# Fitting a nanobody to a charged protein surface

How can a binder cover nonpolar side chains when they lie among charged groups that prefer water? This site on a bacterial putative ATP-dependent zinc protease domain-containing protein poses that problem, mixing isoleucine and valine with lysine, arginine and acidic residues.

Target sequence: MTSLDIIGRAEKVTFPSLRIRKVPAKIDTGADASSIWCSKSRIIKGELRCVLFGPASEHYSGDIVIFKKRDFDLTRVANSFGHKQLRYKVKIPMEVKGRTINATFTLTDRSTKLYPVLIGRSTLQGKFLVDVRRGSPLHEVESARRKRLKFEMKRIKKELKS

Starting nanobody: QVQLQESGGGLVQAGGSLRLSCKASGITVSGYAMTWYRQAPGKERELVALIQRSGRINTVDSVKGRFTISRDNVQNTVYLEMNNLKPEDTAVYYCNAVDGETFDDYWGQGTQVTVSS

In silico complex, binder last:
């Protein structure tokens, strides 16, 4: 039996097939399923077409990602109030802590969350032990993004008054 | 309305080269995912090369190193440069644009490429 690798409370993950690197991810043993920020999704001709992240994210490109029928499905997830809702789930190869995992993510609007990616128990199980003392907070990156948004909001509000 | 007009196809001997053009109107090509597909007789349409809104490029393995997709935002045109052509490259080549807002496809009429031995 191989030993489980150690993972912190937050990690940076990479999606090689999408050429998206060093995305901040929250490691959440309280969540069953993993999720990824998706700003748009629609089924066209039996394929799921989506745009990952949103314009305010440094990881946003506007690229259109297409999942074939075998690589997506519907799932029921509970929100933070316990209500069930339907979401798409997609399979995406992910690199984290030197491992490549073919992980399943629900597509979710995470525009108001600090972490654009959440890693739940279904991805962690059998692979990682979570050491909550580890994992650097990503406050510098998020603080810089928030400062730019705040500055832009001031500019827009000034233009609306004039 | 979106219109895509392919040109540059024709008959060429094996080992030869062609450049296909897809002139767009009604859209700005930099705002769309632009794809070249091909369809050989009796076969399903297959993706050949894609250029994303970001400029990121994907090509299928069977043409990697031989075909190059590119985009000219000033001319509003997408190209497929095809080198070292083989008889199995014989097909109708189609330009496709995927709308970033609706995800709907727009297609050109196609241009015939025939590679003789």
């Amino acid at each position: 039996m191989t030993s489980l690798d150690i993972i912190g409370r937050a990690e940076k993950v990479t999606f090689p097939s999408l050429r998206i690197r060093k995305v901040p991810a929250k490691i959440d043993t309280g969540a069953d399923a993993s999720s990824i920020w998706c700003s748009k999704s629609r089924i066209i001709k039996g394929e799921l077409r989506c745009v990952l992240f949103g314009p305010a994210s440094e990881h946003y490109s506007g690229d259109i990602v297409i999942f074939k029928k075998r690589d997506f499905d519907l799932t029921r997830v509970a929100n933070s109030f316990g209500h069930k809702q339907l979401r798409y789930k997609v399979k995406i190869p992910m690199e984290v802590k030197g491992r490549t995992i073919n992980a399943t993510f629900t597509l979710t609007d995470r525009s108001t969350k600090l972490y654009p990616v959440l890693i739940g128990r279904s991805t962690l199980q059998g692979k990682f032990l979570v050491d909550v003392r580890r994992g650097s907070p990503l406050h510098e990156v998020e603080s810089a993004r928030r400062k730019r948004l705040k500055f832009e909001m001031k500019r827009i509000k000034k233009e609306l008054k004039s | 309305q979106v219109q895509l007009q392919e040109s540059g196809g024709g008959l060429v001997q094996a080992g030869g080269s062609l450049r296909l053009s897809c002139k767009a109107s009604g859209i700005t090509v930099s705002g769309y995912a632009m794809t070249w597909y091909r369809q050989a007789p009796g076969k399903e349409r297959e993706l050949v090369a894609l250029i994303q809104r970001s400029g990121r490029i994907n090509t299928v393995d069977s043409v990697k190193g031989r075909f190059t997709i590119s985009r000219d935002n000033v001319q509003n045109t997408v190209y497929l440069e095809m080198n070292n052509l083989k008889p199995e490259d014989t097909a109708v080549y189609y330009c496709n644009a995927v709308d970033g807002e609706t995800f709907d496809d727009y297609w050109g009429q196609g241009t015939q490429v025939t590679v003789s031995s």

All structures and binding effects here are predictions, not measurements, and may be mistaken. Numbering is sequential along each chain and follows no antibody scheme. Each variant is compared with the template, the best design so far.

## 1. Val98Phe/Gly100Pro

What happens when the binding loop CDR3 gains an aromatic ring and a proline?

Computed binding goes up, and this becomes the template. Val98 touches only target Ile64, whereas Phe98 also reaches Ile44 and Arg49. Pro100 trades glycine's backbone hydrogen bond to target Lys40 for packing on Ile64. Broader packing may outweigh several lost polar contacts, though neither substitution can be credited alone.

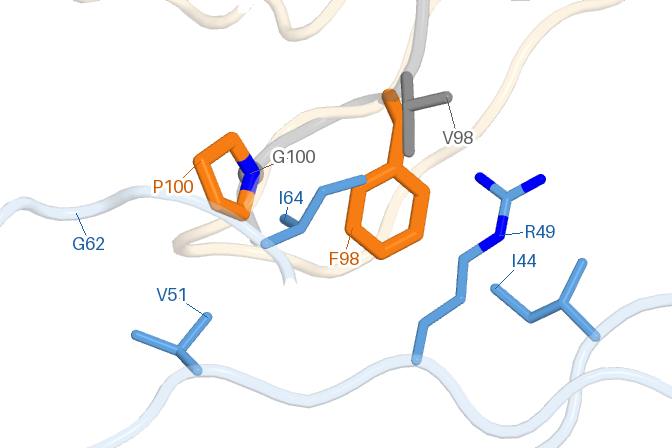
Val98Phe/Gly100Pro, with old side chains gray, new ones orange, and target residues including Ile44, Arg49 and Ile64 blue. Only one of the repeated predictions is pictured each time, with dashes for its possible hydrogen bonds; a bond that most other predictions lack is treated as absent in the text.

## 2. Glu101Asp/Phe103Met

How does CDR3 fare with a shorter acid and a flexible chain replacing a ring?

The variant ranks higher, and both substitutions carry forward. Residue 101 keeps its backbone hydrogen bond to target Lys40. Met103 still lies against target Lys40, Ser41 and Arg42 but gives up Arg49 and Val51, while binder Asp105 gains packing on target Ile44. These contacts do not clearly explain the gain.

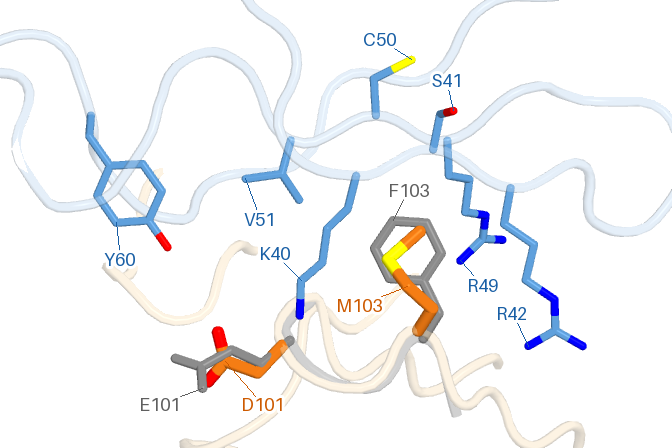
Glu101Asp/Phe103Met beside target Lys40, Ser41, Arg42, Arg49 and Val51.

## 3. Pro100Glu/Met103Glu

What do two glutamates in CDR3 do near the target's positive charges?

Computed binding drops sharply. In the template, Pro100 covers target Ile64 and Met103 lies along target Lys40 to Arg42. The variant cannot be placed reliably, so a penalty for burying charge is only a possible explanation.

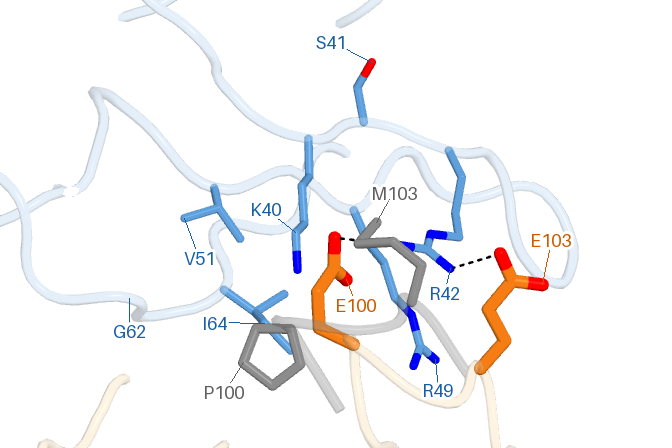
Pro100Glu/Met103Glu with target Lys40, Ser41, Arg42 and Ile64.

## 4. Asp99Asn

Does neutralizing this CDR3 acid matter?

The rank is about the same, and the template stays. Neither side chain touches the target steadily, which may explain the tolerance. Binder Asp101 and Asp105 gain salt bridges to target Lys40 and Arg49, respectively, without evident benefit.

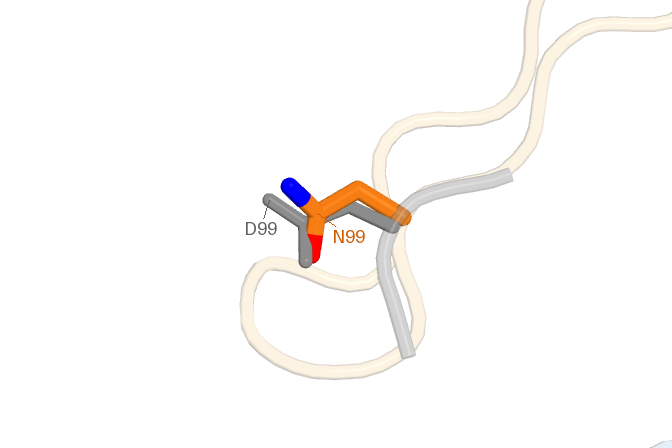
Asp99Asn, with no target residue near enough to draw.

## 5. Phe98Ser/Asp101Met

What if CDR3 exchanges its ring for a hydroxyl and an acid for methionine?

Computed binding goes down. Ser98 hydrogen-bonds to target Arg49 but loses the ring's packing across Ile44, Arg49 and Ile64. Met101 preserves the backbone bond to target Lys40. Lost packing seems the likelier cause, although the substitutions are not separated.

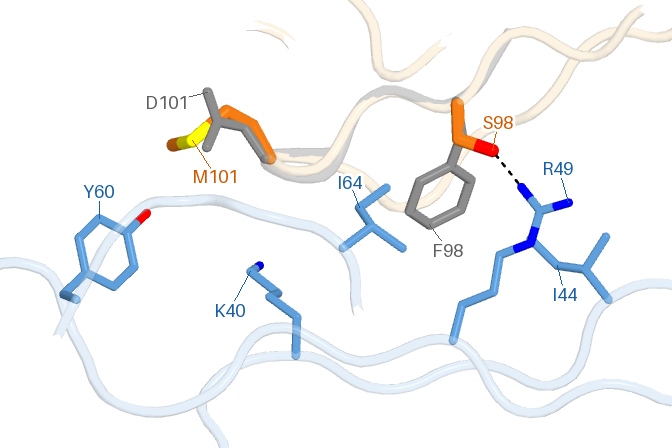
Phe98Ser/Asp101Met near target Lys40, Ile44, Arg49 and Ile64.

## 6. Gln52Asn

How does shortening an amide in the CDR2 loop affect the design?

It ranks lower. Like glutamine, Asn52 rests on target Asp63 and hydrogen-bonds to the Ile64 backbone. However, binder Arg45 and Pro100 lose their packing on target Lys45 and Ile64. Keeping the bond with a shorter chain may shift the nanobody.

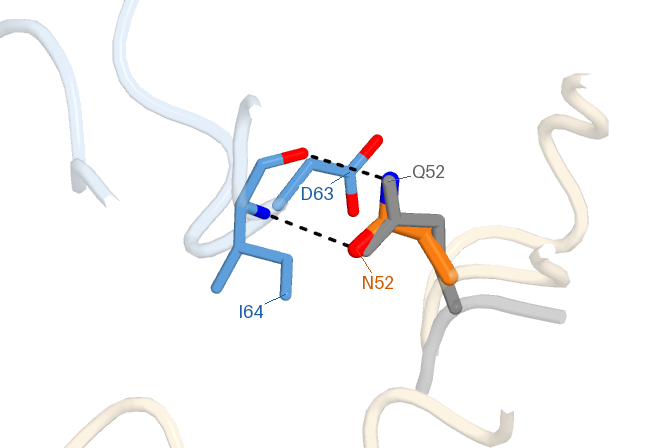
Gln52Asn beside target Asp63 and Ile64.

## 7. Asp105Ile

What follows when a CDR3 acid facing a target isoleucine becomes nonpolar?

Computed binding falls steeply. Both side chains pack against target Ile44, so the local contact does not explain it. Elsewhere, binder Tyr37 loses packing on target Glu47, and binder Ile57 loses its backbone hydrogen bond to target Arg19.

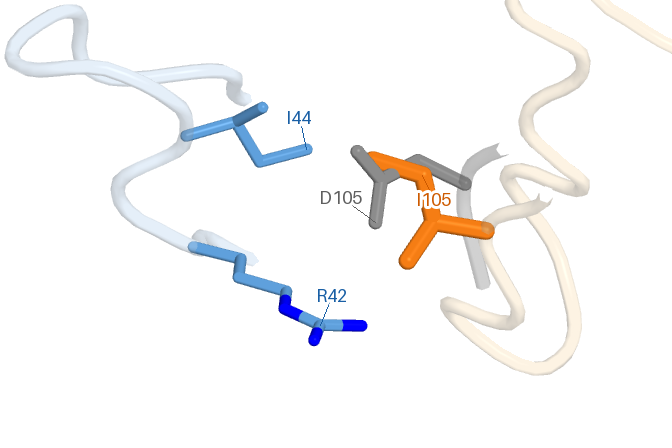
Asp105Ile next to target Arg42 and Ile44.

## 8. Met103Asp

How does an acid compare with methionine at this CDR3 position?

The variant ranks lower. Asp103 forms a salt bridge with target Lys40 and retains the Arg42 contacts, but no longer packs on Lys40 or Ser41. Binder Asp101 also loses its backbone bond to that lysine. The ion pair apparently cannot repay these losses and the cost of shedding water.

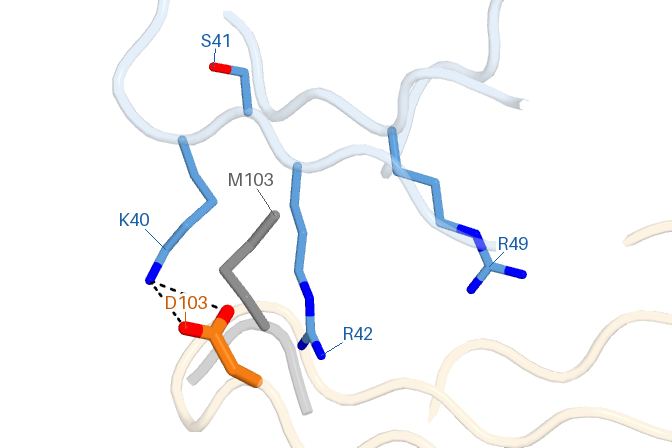
Met103Asp with target Lys40, Ser41, Arg42 and Arg49.

## 9. Ala33Leu/Asp101Gln

What comes of more bulk in CDR1 and a neutral amide in CDR3?

This pair ranks far lower. Leu33 touches target Ile64 as alanine does, and Gln101 keeps the backbone bond to target Lys40. Binder Leu50 loses contact with target Ile64, suggesting crowding, while binder Asp104 gains a salt bridge to target Arg42. Either substitution could be responsible.

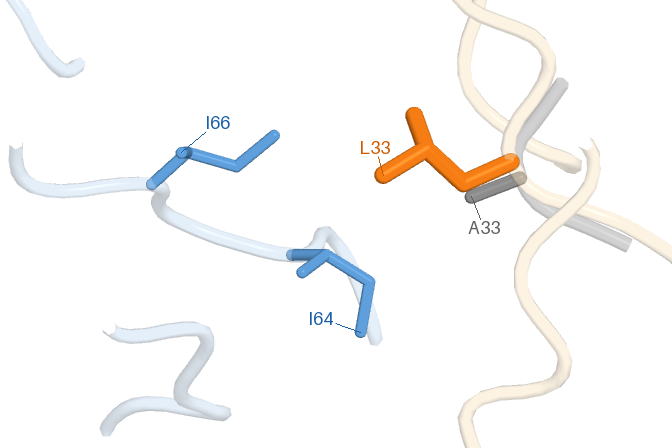
Ala33Leu near target Ile64 and Ile66.

## 10. Thr35Pro

What does proline do at the end of CDR1?

Computed binding goes up, and Pro35 joins the template. Threonine has no steady target contact, and proline only grazes target Arg49. Binder Glu44 loses its salt bridge to target Lys69, and binder Pro100 loosens from target Ile64. The contacts do not account for the gain, which might reflect backbone shape.

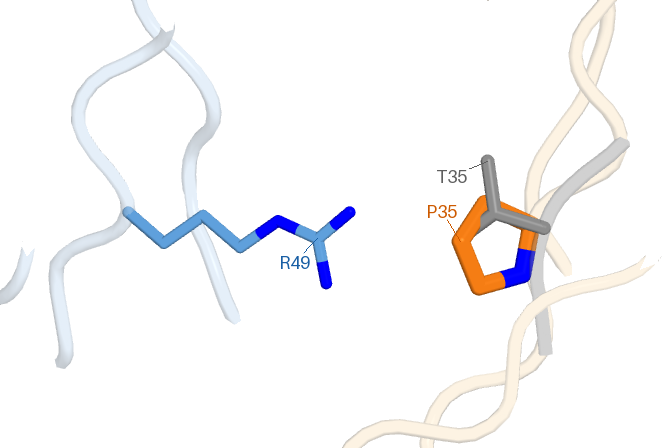
Thr35Pro beside target Arg49.

## 11. Pro100Gly/Met103Phe

What if two CDR3 positions return to their starting residues?

The variant ranks lower. Gly100, like proline here, only brushes the target. Phe103 adds packing on target Val51 but lacks methionine's backbone hydrogen bond to target Arg42. That loss or a more flexible loop could contribute.

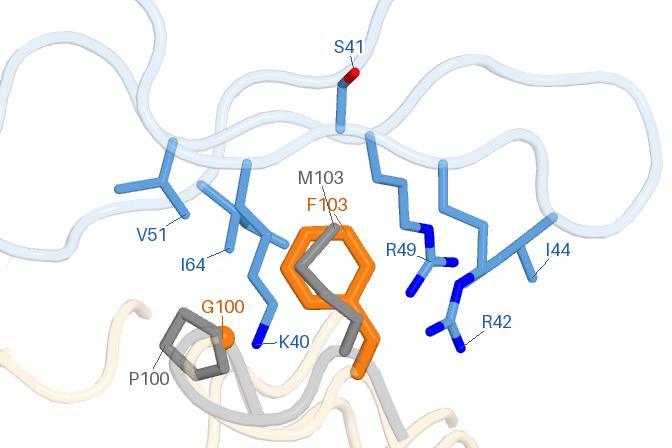
Pro100Gly/Met103Phe with target Lys40, Arg42, Val51 and Ile64.

## 12. Pro35Leu/Asp105Tyr

Do larger side chains in CDR1 and CDR3 change the picture?

Computed binding holds roughly steady, so the template remains. Leu35 packs more fully on target Arg49, and Tyr105 adds target Arg42 to the existing Ile44 contact. Binder Leu50 loses target Ile64, perhaps offsetting these gains. In this pairing, position 105 does not need a charge.

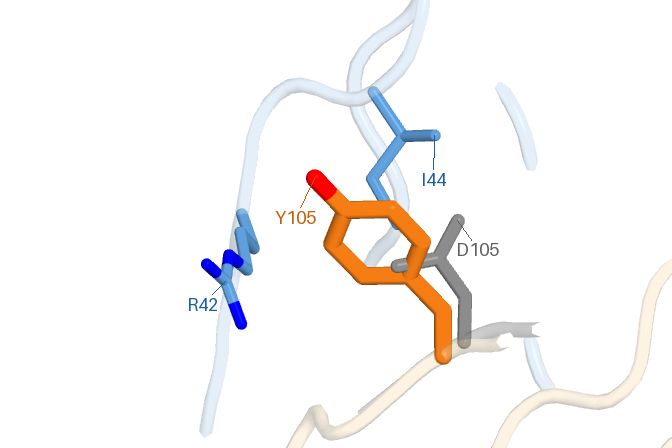
Asp105Tyr beside target Arg42 and Ile44.

## 13. Pro35Tyr/Arg53His

How do aromatic rings fare at these CDR1 and CDR2 positions?

The variant ranks far lower. In the template, Pro35 skims target Arg49, and Arg53 skims target Tyr60 and Gly62. No dependable binding geometry emerges for the variant. Tyrosine may be too bulky, but the histidine could also matter.

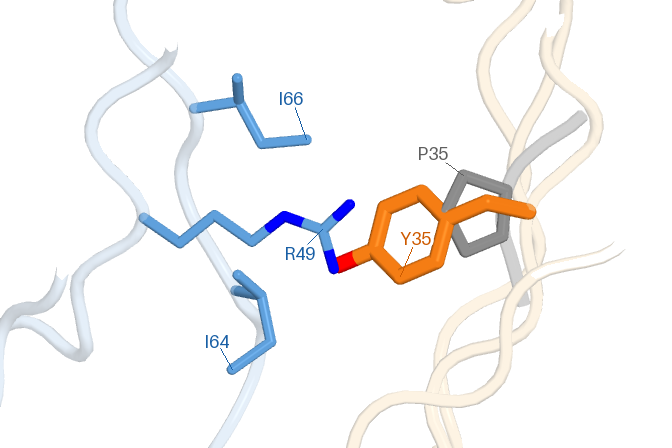
Pro35Tyr with target Arg49, Ile64 and Ile66.

## 14. Phe98Leu

What happens when a branched nonpolar chain replaces the CDR3 ring?

Computed binding goes down sharply. Phe98 spans target Ile44, Arg49 and Ile64, whereas the leucine variant has no reliable placement. Nonpolar character alone seems insufficient: a flat ring may better cover both isoleucines while lying against arginine.

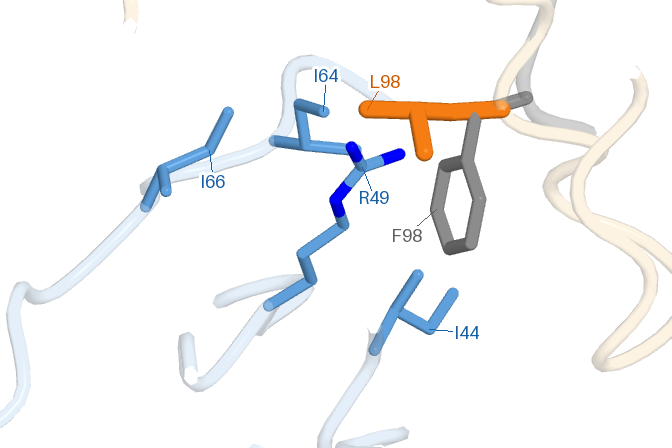
Phe98Leu laid onto the earlier design's pose, with target Ile44, Arg49, Ile64 and Ile66.

## 15. Arg56Tyr/Phe98Asp

What results from removing a positive charge in CDR2 and adding a negative one in CDR3?

The design ranks far lower. Tyr56 still packs on target Arg19 and removes the clash of like charges, but forfeits the salt bridge to target Asp63. Asp98 pairs with target Arg49 and still touches Ile64, but loses Ile44. Binder Ile57 also loses its backbone bond to target Arg19. Both substitutions may contribute.

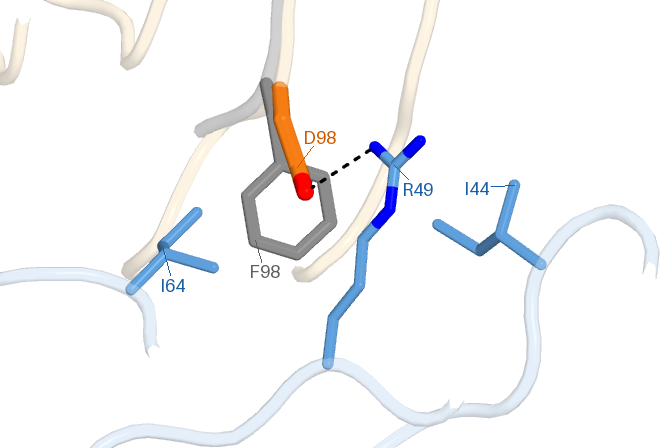
Phe98Asp near target Ile44, Arg49 and Ile64.

## What the target wants from a binder

The best design is variant 10, which carries Thr35Pro/Val98Phe/Gly100Pro/Glu101Asp/Phe103Met. It ranks far higher than the start and has a confidently predicted interface.

Final sequence: QVQLQESGGGLVQAGGSLRLSCKASGITVSGYAMPWYRQAPGKERELVALIQRSGRINTVDSVKGRFTISRDNVQNTVYLEMNNLKPEDTAVYYCNAFDPDTMDDYWGQGTQVTVSS

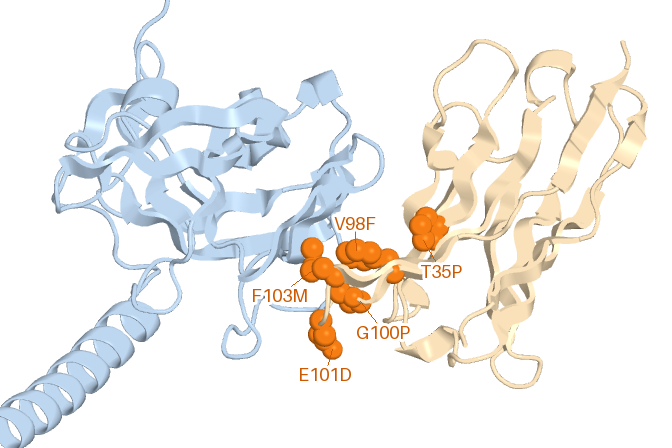
The final complex, with the target pale blue, the binder pale orange, and side chains that differ from the start as orange spheres.

The predictions favor an aromatic ring at binder position 98, across target Ile44, Arg49 and Ile64, and a flexible, uncharged chain at 103, along target Lys40 to Arg42. Binder Pro100 and Asp101 accompany these, though neither is tested alone. Proline is favored at binder position 35 despite little direct contact.

In CDR2, they favor the reach of Gln52 to the backbone of target Ile64, with binder Ser54 and Arg56 retained against target Asp63. The binder's framework adds Tyr37 against target Glu47 and Arg49, and Arg45 and Trp107 against target Lys45.

The predictions argue against shortening binder residue 52 or placing leucine at 98 or isoleucine at 105. Less certainly, they disfavor bulk at 33 and tyrosine at 35. Although the site is rich in positive charge, they favor keeping the packing at 98 and 103 over trading it for salt bridges.